# Editing a helical minibinder against an anti-sigma factor antagonist

The target was an anti-sigma factor antagonist from an Oscillospiraceae bacterium: MKMQKDVTFSENEKTLIAYIKCDIDHHTARRMREKIDSELFLKKPQLLIIDFSDVGFMDSSGLGLILGRVERATALRASVRVVGLSPTLMKLVRLAGIERVPNLSVSK

The starting binder had 66 residues: MEFDDIDDEEFRKQLKRFDESAPEFMKDFKEESKKYPFEDKETKELKEMLLKRFKEFEKTLKKLLQ

The site centred on two helical stretches of the target, Ser60 to Ala75 and Thr88 to Ala96, bordered by the Phe57–Asp59 loop, the Gly97–Pro102 segment, and His26 and Arg33. The binder covered it mainly with helices 2 and 3. All structures and changes in binding described here came from computation, not experiment.

Each design was made from, and compared with, the best so far, called the parent sequence. Residues belong to the binder unless assigned to the target.

## The Ser60 and Arg72 flanks of the target

The first design was S21P/M49A/L64Y. Ser21 had hydrogen-bonded to target Ser60, while Met49 and Leu64 rested against target Pro102 and Leu95. With these edits, the binder was predicted to hold the target far less firmly. No reliable bound structure emerged. Proline lacks serine's hydroxyl and can distort a helix, making it a plausible culprit, but the edits were not separated.

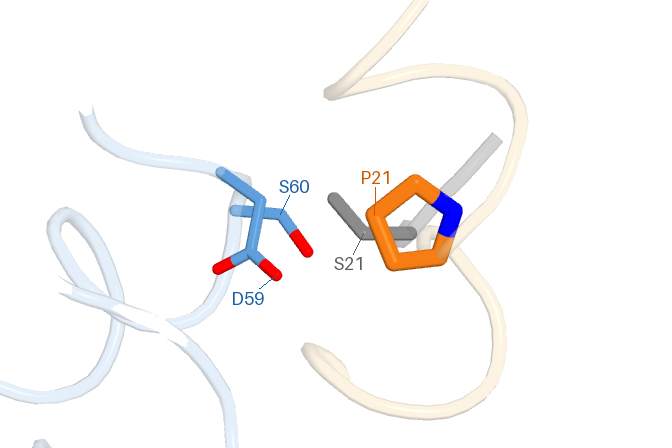
S21P near target Asp59 and Ser60, with the old side chain gray, the new one orange and target residues blue. Dashes in these pictures mark polar contacts in a single prediction; only those that persist from model to model count as bonds in the text.

Y36R replaced a loop tyrosine lying against target Arg72. In our computational screen, it left binding about unchanged. Arg36 kept the contact despite the like charges, so the ring seemed dispensable.

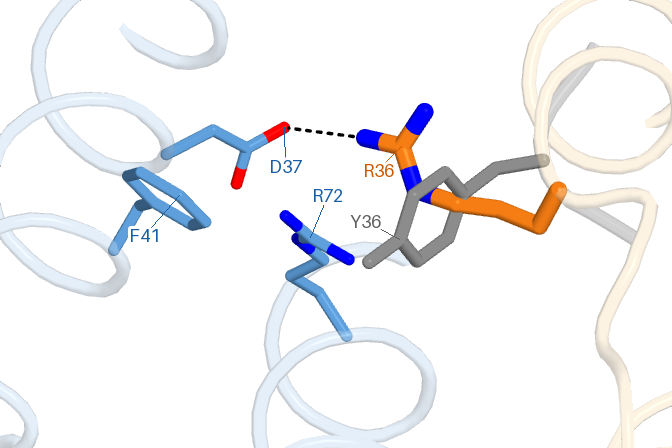
Y36R with target Asp37, Phe41 and Arg72.

## Around the rim of the site

We evaluated T60I, at a helix 3 threonine that only grazed target Leu95. This binder was predicted to bind about as strongly as the parent sequence. Isoleucine made fuller contact with that leucine, evidently to little benefit.

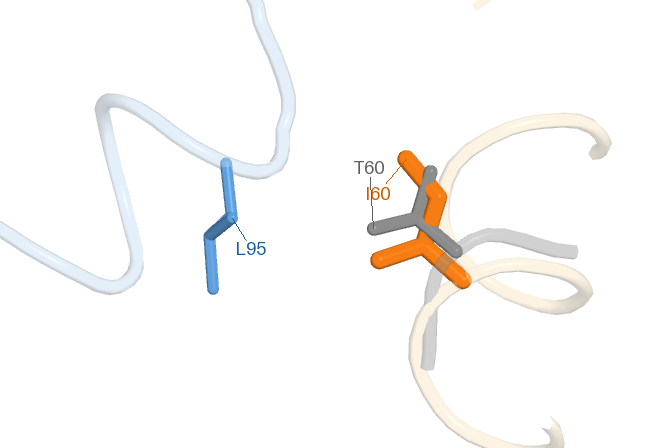
T60I beside target Leu95.

Glu24 touched and hydrogen-bonded to target His26. If E24M was introduced, binding was expected to stay about the same. Methionine kept the contact without the hydrogen bond, perhaps because such bonds add little where water competes for them.

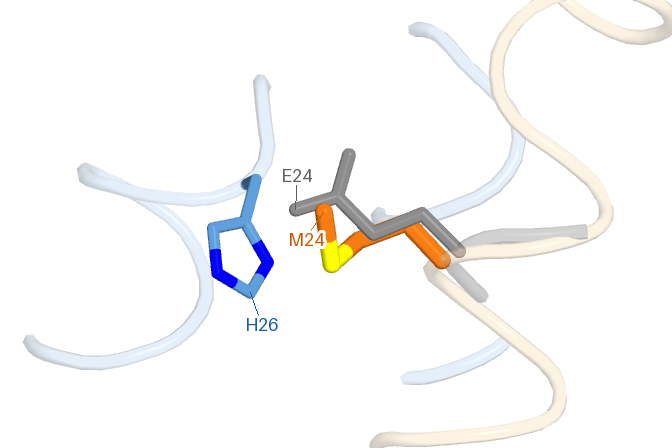
E24M beside target His26.

R17L changed an arginine that leaned on target Phe57. After this edit, the predicted affinity was essentially the same. Leucine lay against target Asp59 instead, and Gln14 gained a hydrogen bond to the target Met58 backbone, while Arg53 lost its bond to target Gly97. These shifts may have offset each other.

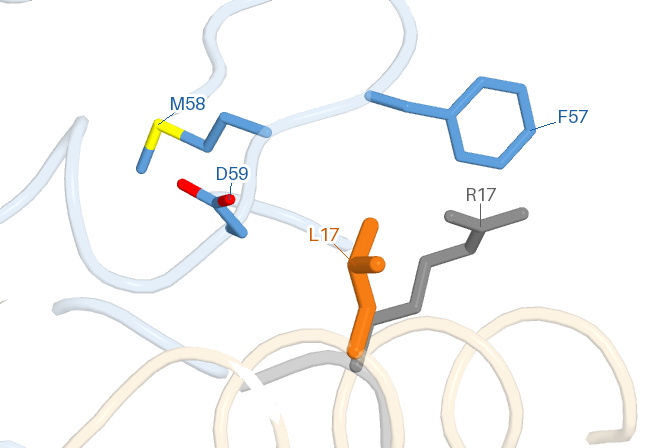
R17L with target Phe57, Met58 and Asp59.

R53Y replaced that same Arg53, which in the parent sequence bonded to the target Gly97 backbone. The modelled binder held the target about as firmly. Tyrosine settled against target Arg100 and Val101, apparently an even trade of a hydrogen bond for surface contact.

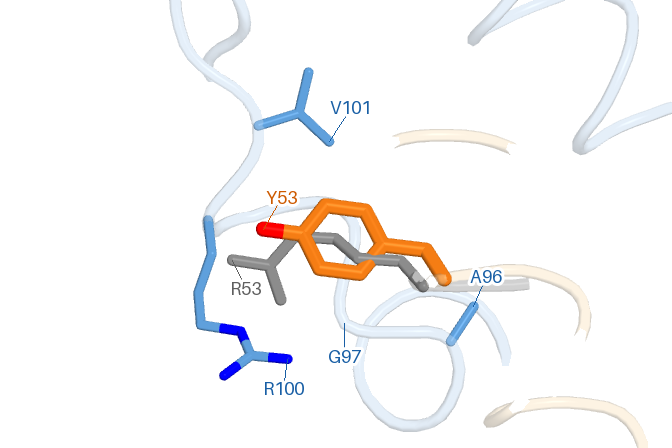
R53Y with target Gly97, Arg100 and Val101.

## The Thr88–Leu92 face and its surroundings

In F11Y/E24Q/K47F, the original residues were Phe11 against target Lys91, Leu92 and Leu95, Glu24 bonded to target His26, and Lys47 in a salt bridge with target Glu71. Our screen predicted little change in binding. Tyr11 touched target Thr88 in place of Leu95, and the other two kept their partners without the polar bonds. Neither bond looked essential, though the edits could have compensated for one another.

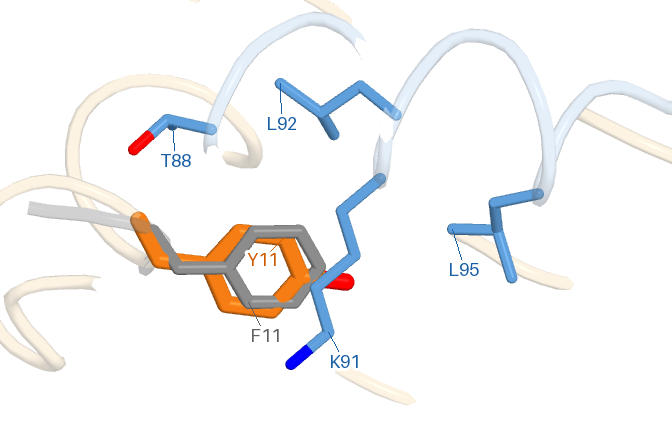
F11Y with target Thr88, Lys91, Leu92 and Leu95.

Q14N shortened a helix 2 glutamine that contacted target Phe57, Thr88 and Leu92. This binder was predicted to bind more strongly and became the parent sequence. Asn14 gave up target Phe57 but kept the others. Meanwhile, Arg17 reached target Asp59 and bonded to the target Met58 backbone, and Phe18 reached target Leu89. The shorter amide probably let its neighbours settle closer.

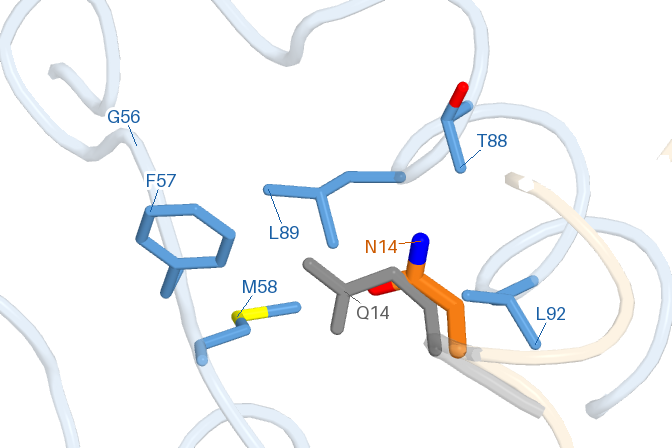
Q14N with target Phe57, Met58, Thr88, Leu89 and Leu92.

## The Gly97–Pro102 segment and the binder's N-terminus

E31D/L46F/R53G altered Glu31, which just brushed target Arg30; Leu46, which met target Val70, Thr74 and Pro102; and Arg53, bonded to target Gly97. With these edits introduced, binding was expected to weaken. Phe46 traded target Thr74 for Glu71 and Val101, while Asp31 and Gly53 made no lasting contact. Glycine may have both emptied its site and loosened helix 3, but its share of the loss was not isolated.

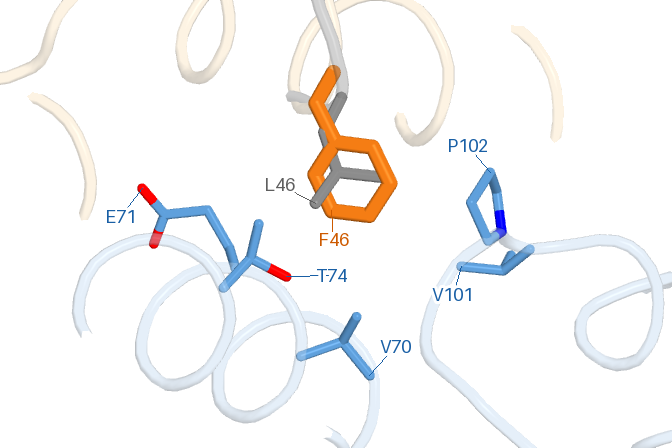
L46F with target Val70, Glu71, Thr74, Val101 and Pro102.

D4E lengthened a helix 1 aspartate with no persistent target contact. Afterwards, the computed affinity was about the same. Glutamate kept the charge and likewise found no partner.

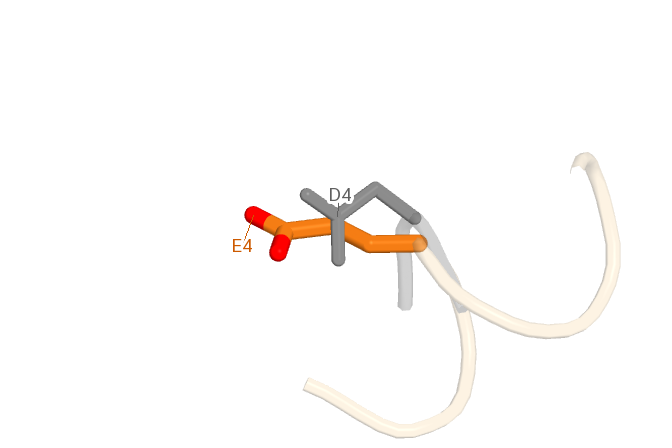
D4E, with no target residue close enough to be drawn.

R53M removed the arginine's hydrogen bond to target Gly97. With it, the binder was predicted to hold the target more firmly, and the edit joined Q14N in the parent sequence. Met53 lay against target Leu67, Gly97 and Val101. A slim, flexible, nonpolar chain probably suited this greasy recess better than charged arginine or rigid tyrosine, which had not reached target Leu67.

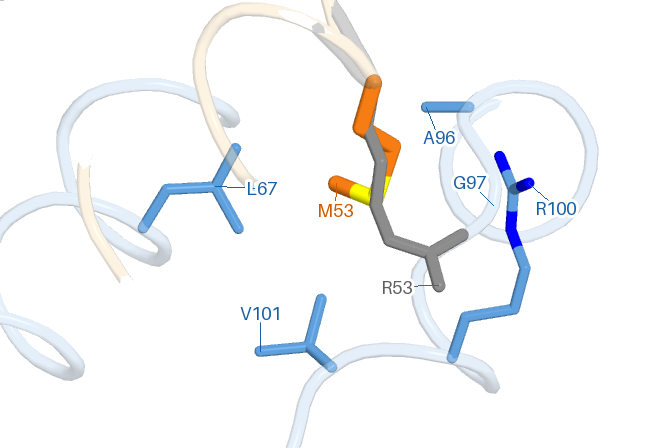
R53M with target Leu67, Gly97, Arg100 and Val101.

## The hydrophobic centre

F11I/L46A/F57W changed Phe11, now against target Thr88, Lys91 and Leu92; Leu46, against target Val70, Thr74 and Pro102; and Phe57, against target Leu63, Leu95 and Ala96. In the screen, this combination was predicted to weaken binding. Ile11 only skimmed the target and Ala46 lost its contacts. Trp57 kept its partners, but nearby Phe54 and Thr60 lost theirs. Either the gap at 46 or crowding at 57 could have contributed.

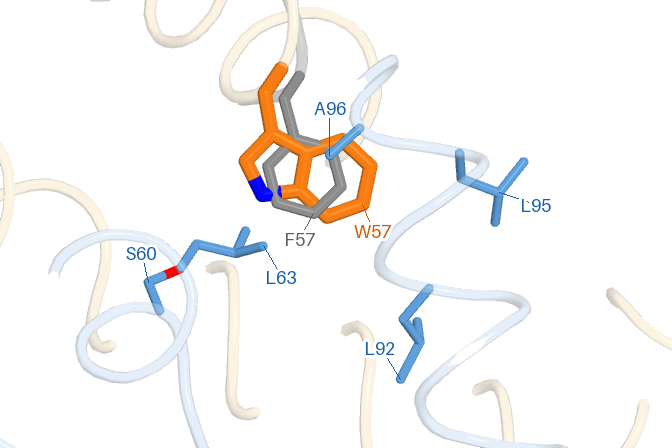
F57W with target Leu63, Leu95 and Ala96.

We then evaluated I6F/F11W/S33R. Ile6 had no stable contact, Phe11 sat on the target's Thr88–Leu92 face, and Ser33 hydrogen-bonded to target Glu71. Predicted binding matched that of the parent sequence fairly closely. Phe6 grazed target Lys91, Trp11 kept the same partners, and Arg33 formed a salt bridge with target Glu71. These positions seemed to have room for bulk without rewarding it.

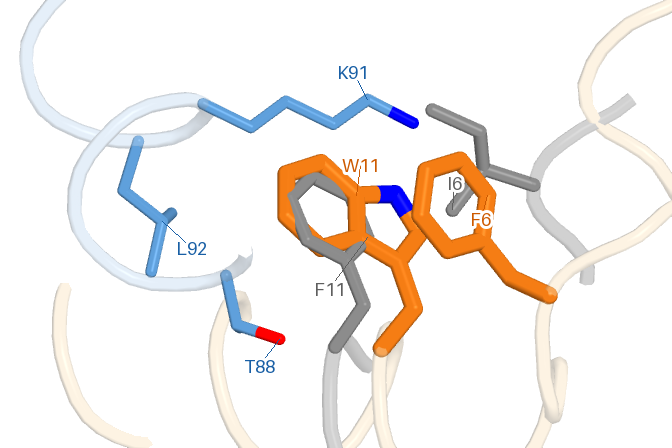
F11W and I6F with target Thr88, Lys91 and Leu92.

Phe18 nestled among target Met58, Asp59, Ser60, Leu89 and Leu92, with a backbone hydrogen bond to target Ser60. If F18Y was introduced, binding was expected to weaken. Tyrosine gained a hydrogen bond to the target Met58 backbone and touched target Leu63 instead of Leu89, while Asn14 and Phe54 lost contacts. The new bond probably did not repay the cost of fitting a hydroxyl into this largely nonpolar pocket.

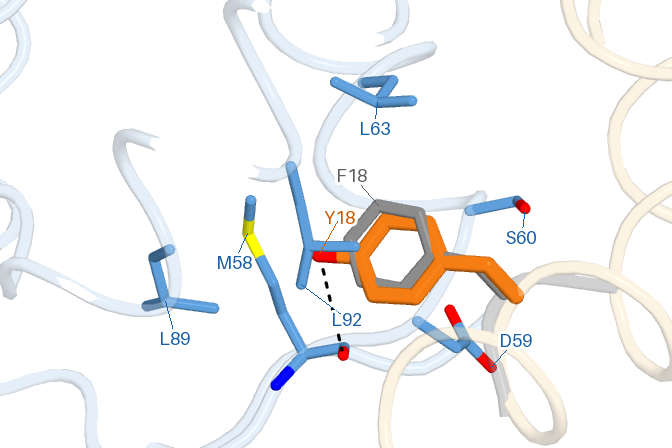
F18Y with target Met58, Ser60, Leu63, Leu89 and Leu92.

N14Q/A22L/M53F changed Asn14, against target Thr88 and Leu92; Ala22, at the fringe of target Ser60; and Met53, against target Leu67, Gly97 and Val101. After these edits, the predicted affinity was much lower. Gln14 and Leu22 touched what their predecessors had, but Phe53 exchanged target Leu67 for Arg100, resembling the earlier tyrosine. Undoing both previous gains probably explained part of the drop; the role of Leu22 remained unresolved.

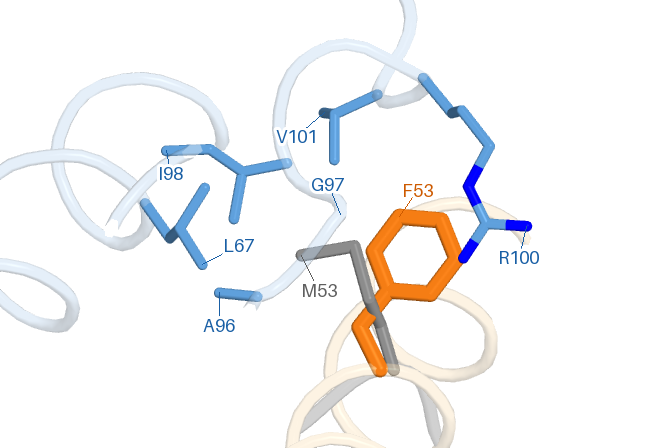
M53F with target Leu67, Gly97, Arg100 and Val101.

L61W enlarged a helix 3 leucine that made no sustained target contact. With this edit, the modelled binder held the target far less firmly. Tryptophan made no such contact either, yet Asn14 left target Thr88, and Phe18 and Glu24 lost hydrogen bonds. The large ring may have disturbed the binder's own helix packing and displaced helix 2.

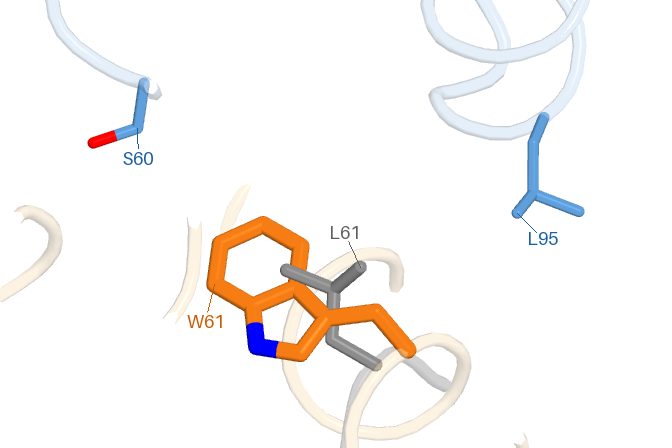
L61W near target Ser60 and Leu95.

## Along helix 2 and the following loop

E32Q neutralised a glutamate that paired with target Arg69 but also sat near acidic target Asp37. Our screen predicted essentially unchanged binding. Gln32 hydrogen-bonded to target Arg33 instead. Losing an attraction and a repulsion together may have cancelled out.

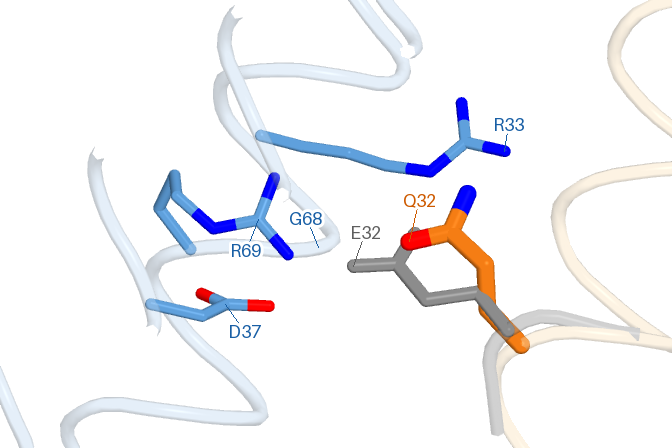
E32Q with target Arg33, Asp37 and Arg69.

L15A trimmed a leucine resting on target Leu92. This binder was predicted to bind about as strongly as the parent sequence. Alanine scarcely reached its partner, but Ser21 and Ala22 gained backbone hydrogen bonds to target Ser60, which may have compensated.

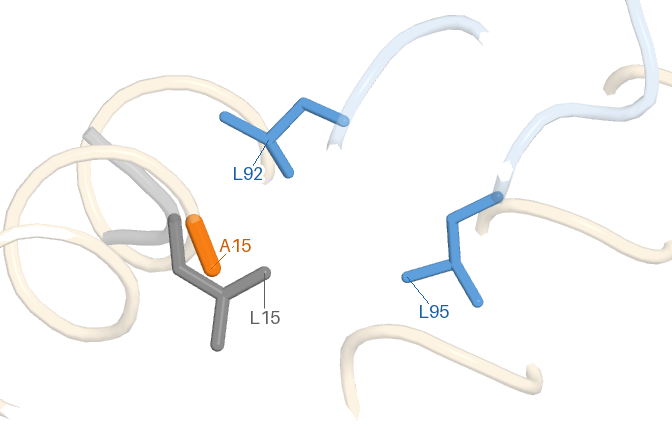
L15A with target Leu92 and Leu95.

F11I/F25A/Y36R replaced Phe11 on target Thr88, Lys91 and Leu92, Phe25 over target Ser60 and Gly64, and Tyr36 against target Arg72. With these edits introduced, binding was expected to improve, and they were kept. Ile11 retained only target Thr88 and Ala25 only target Ser60. Arg36 still touched target Arg72, with target Arg69 now adding to the positive charge nearby, and Asp5 regained a salt bridge with target Lys91.

These contacts did not readily explain the gain. Y36R alone had been neutral in an earlier background, F11I had appeared in a design predicted to be weaker, and F25A was never tried alone, so no single edit could take the credit.

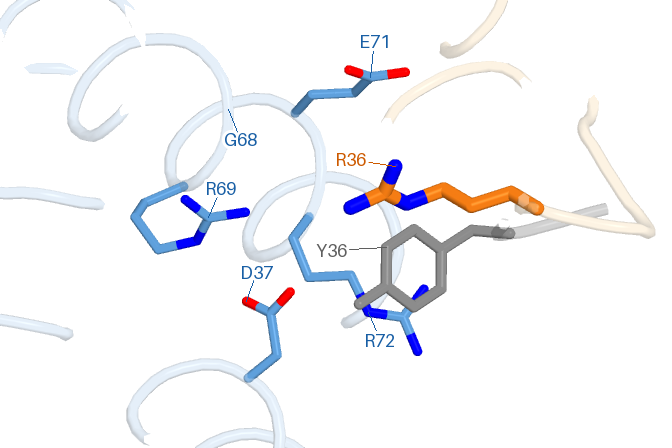
Y36R with target Asp37, Arg69, Glu71 and Arg72.

## The resulting complex

The best design overall carried F11I/Q14N/F25A/Y36R/R53M: MEFDDIDDEEIRKNLKRFDESAPEAMKDFKEESKKRPFEDKETKELKEMLLKMFKEFEKTLKKLLQ

It was predicted to bind far more strongly than the starting binder, with a confidently modelled interface. In that model, Met1 covered target Lys91, Leu92 and Leu95, where Phe11 had originally sat, and Met53 retained target Gly97 and Val101 but no longer touched Leu67.

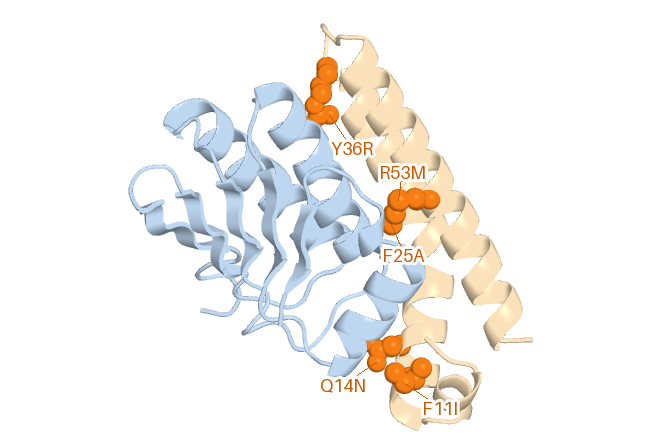
The whole final complex, with the target pale blue, the binder pale orange and side chains that differ from the start as orange spheres.

## What this target wants from a binder

The predictions favored a nonpolar centre with carefully sized side chains: phenylalanine rather than tyrosine at 18, between the target's Met58 loop and Leu92; a short asparagine at 14; and a flexible methionine at 53, beside target Gly97 and Val101. Phe29 and Leu50 covered target Leu67, though neither was varied. Ser21, Leu46, Met49, Phe57 and Leu64 also supported the modelled interface and looked worth keeping, but were changed only within combinations predicted to weaken binding.

The rim was more forgiving. Positions 11, 15, 17, 24, 32, 36 and 60 tolerated varied chemistry, and extra bulk or an added salt bridge brought no evident predicted gain. The calculations argued most clearly against a hydroxyl on the ring at 18 and tryptophan at 61, where leucine appeared to support the binder from within. More tentatively, they discouraged proline at 21 and glycine at 53, both of which tend to destabilise helices.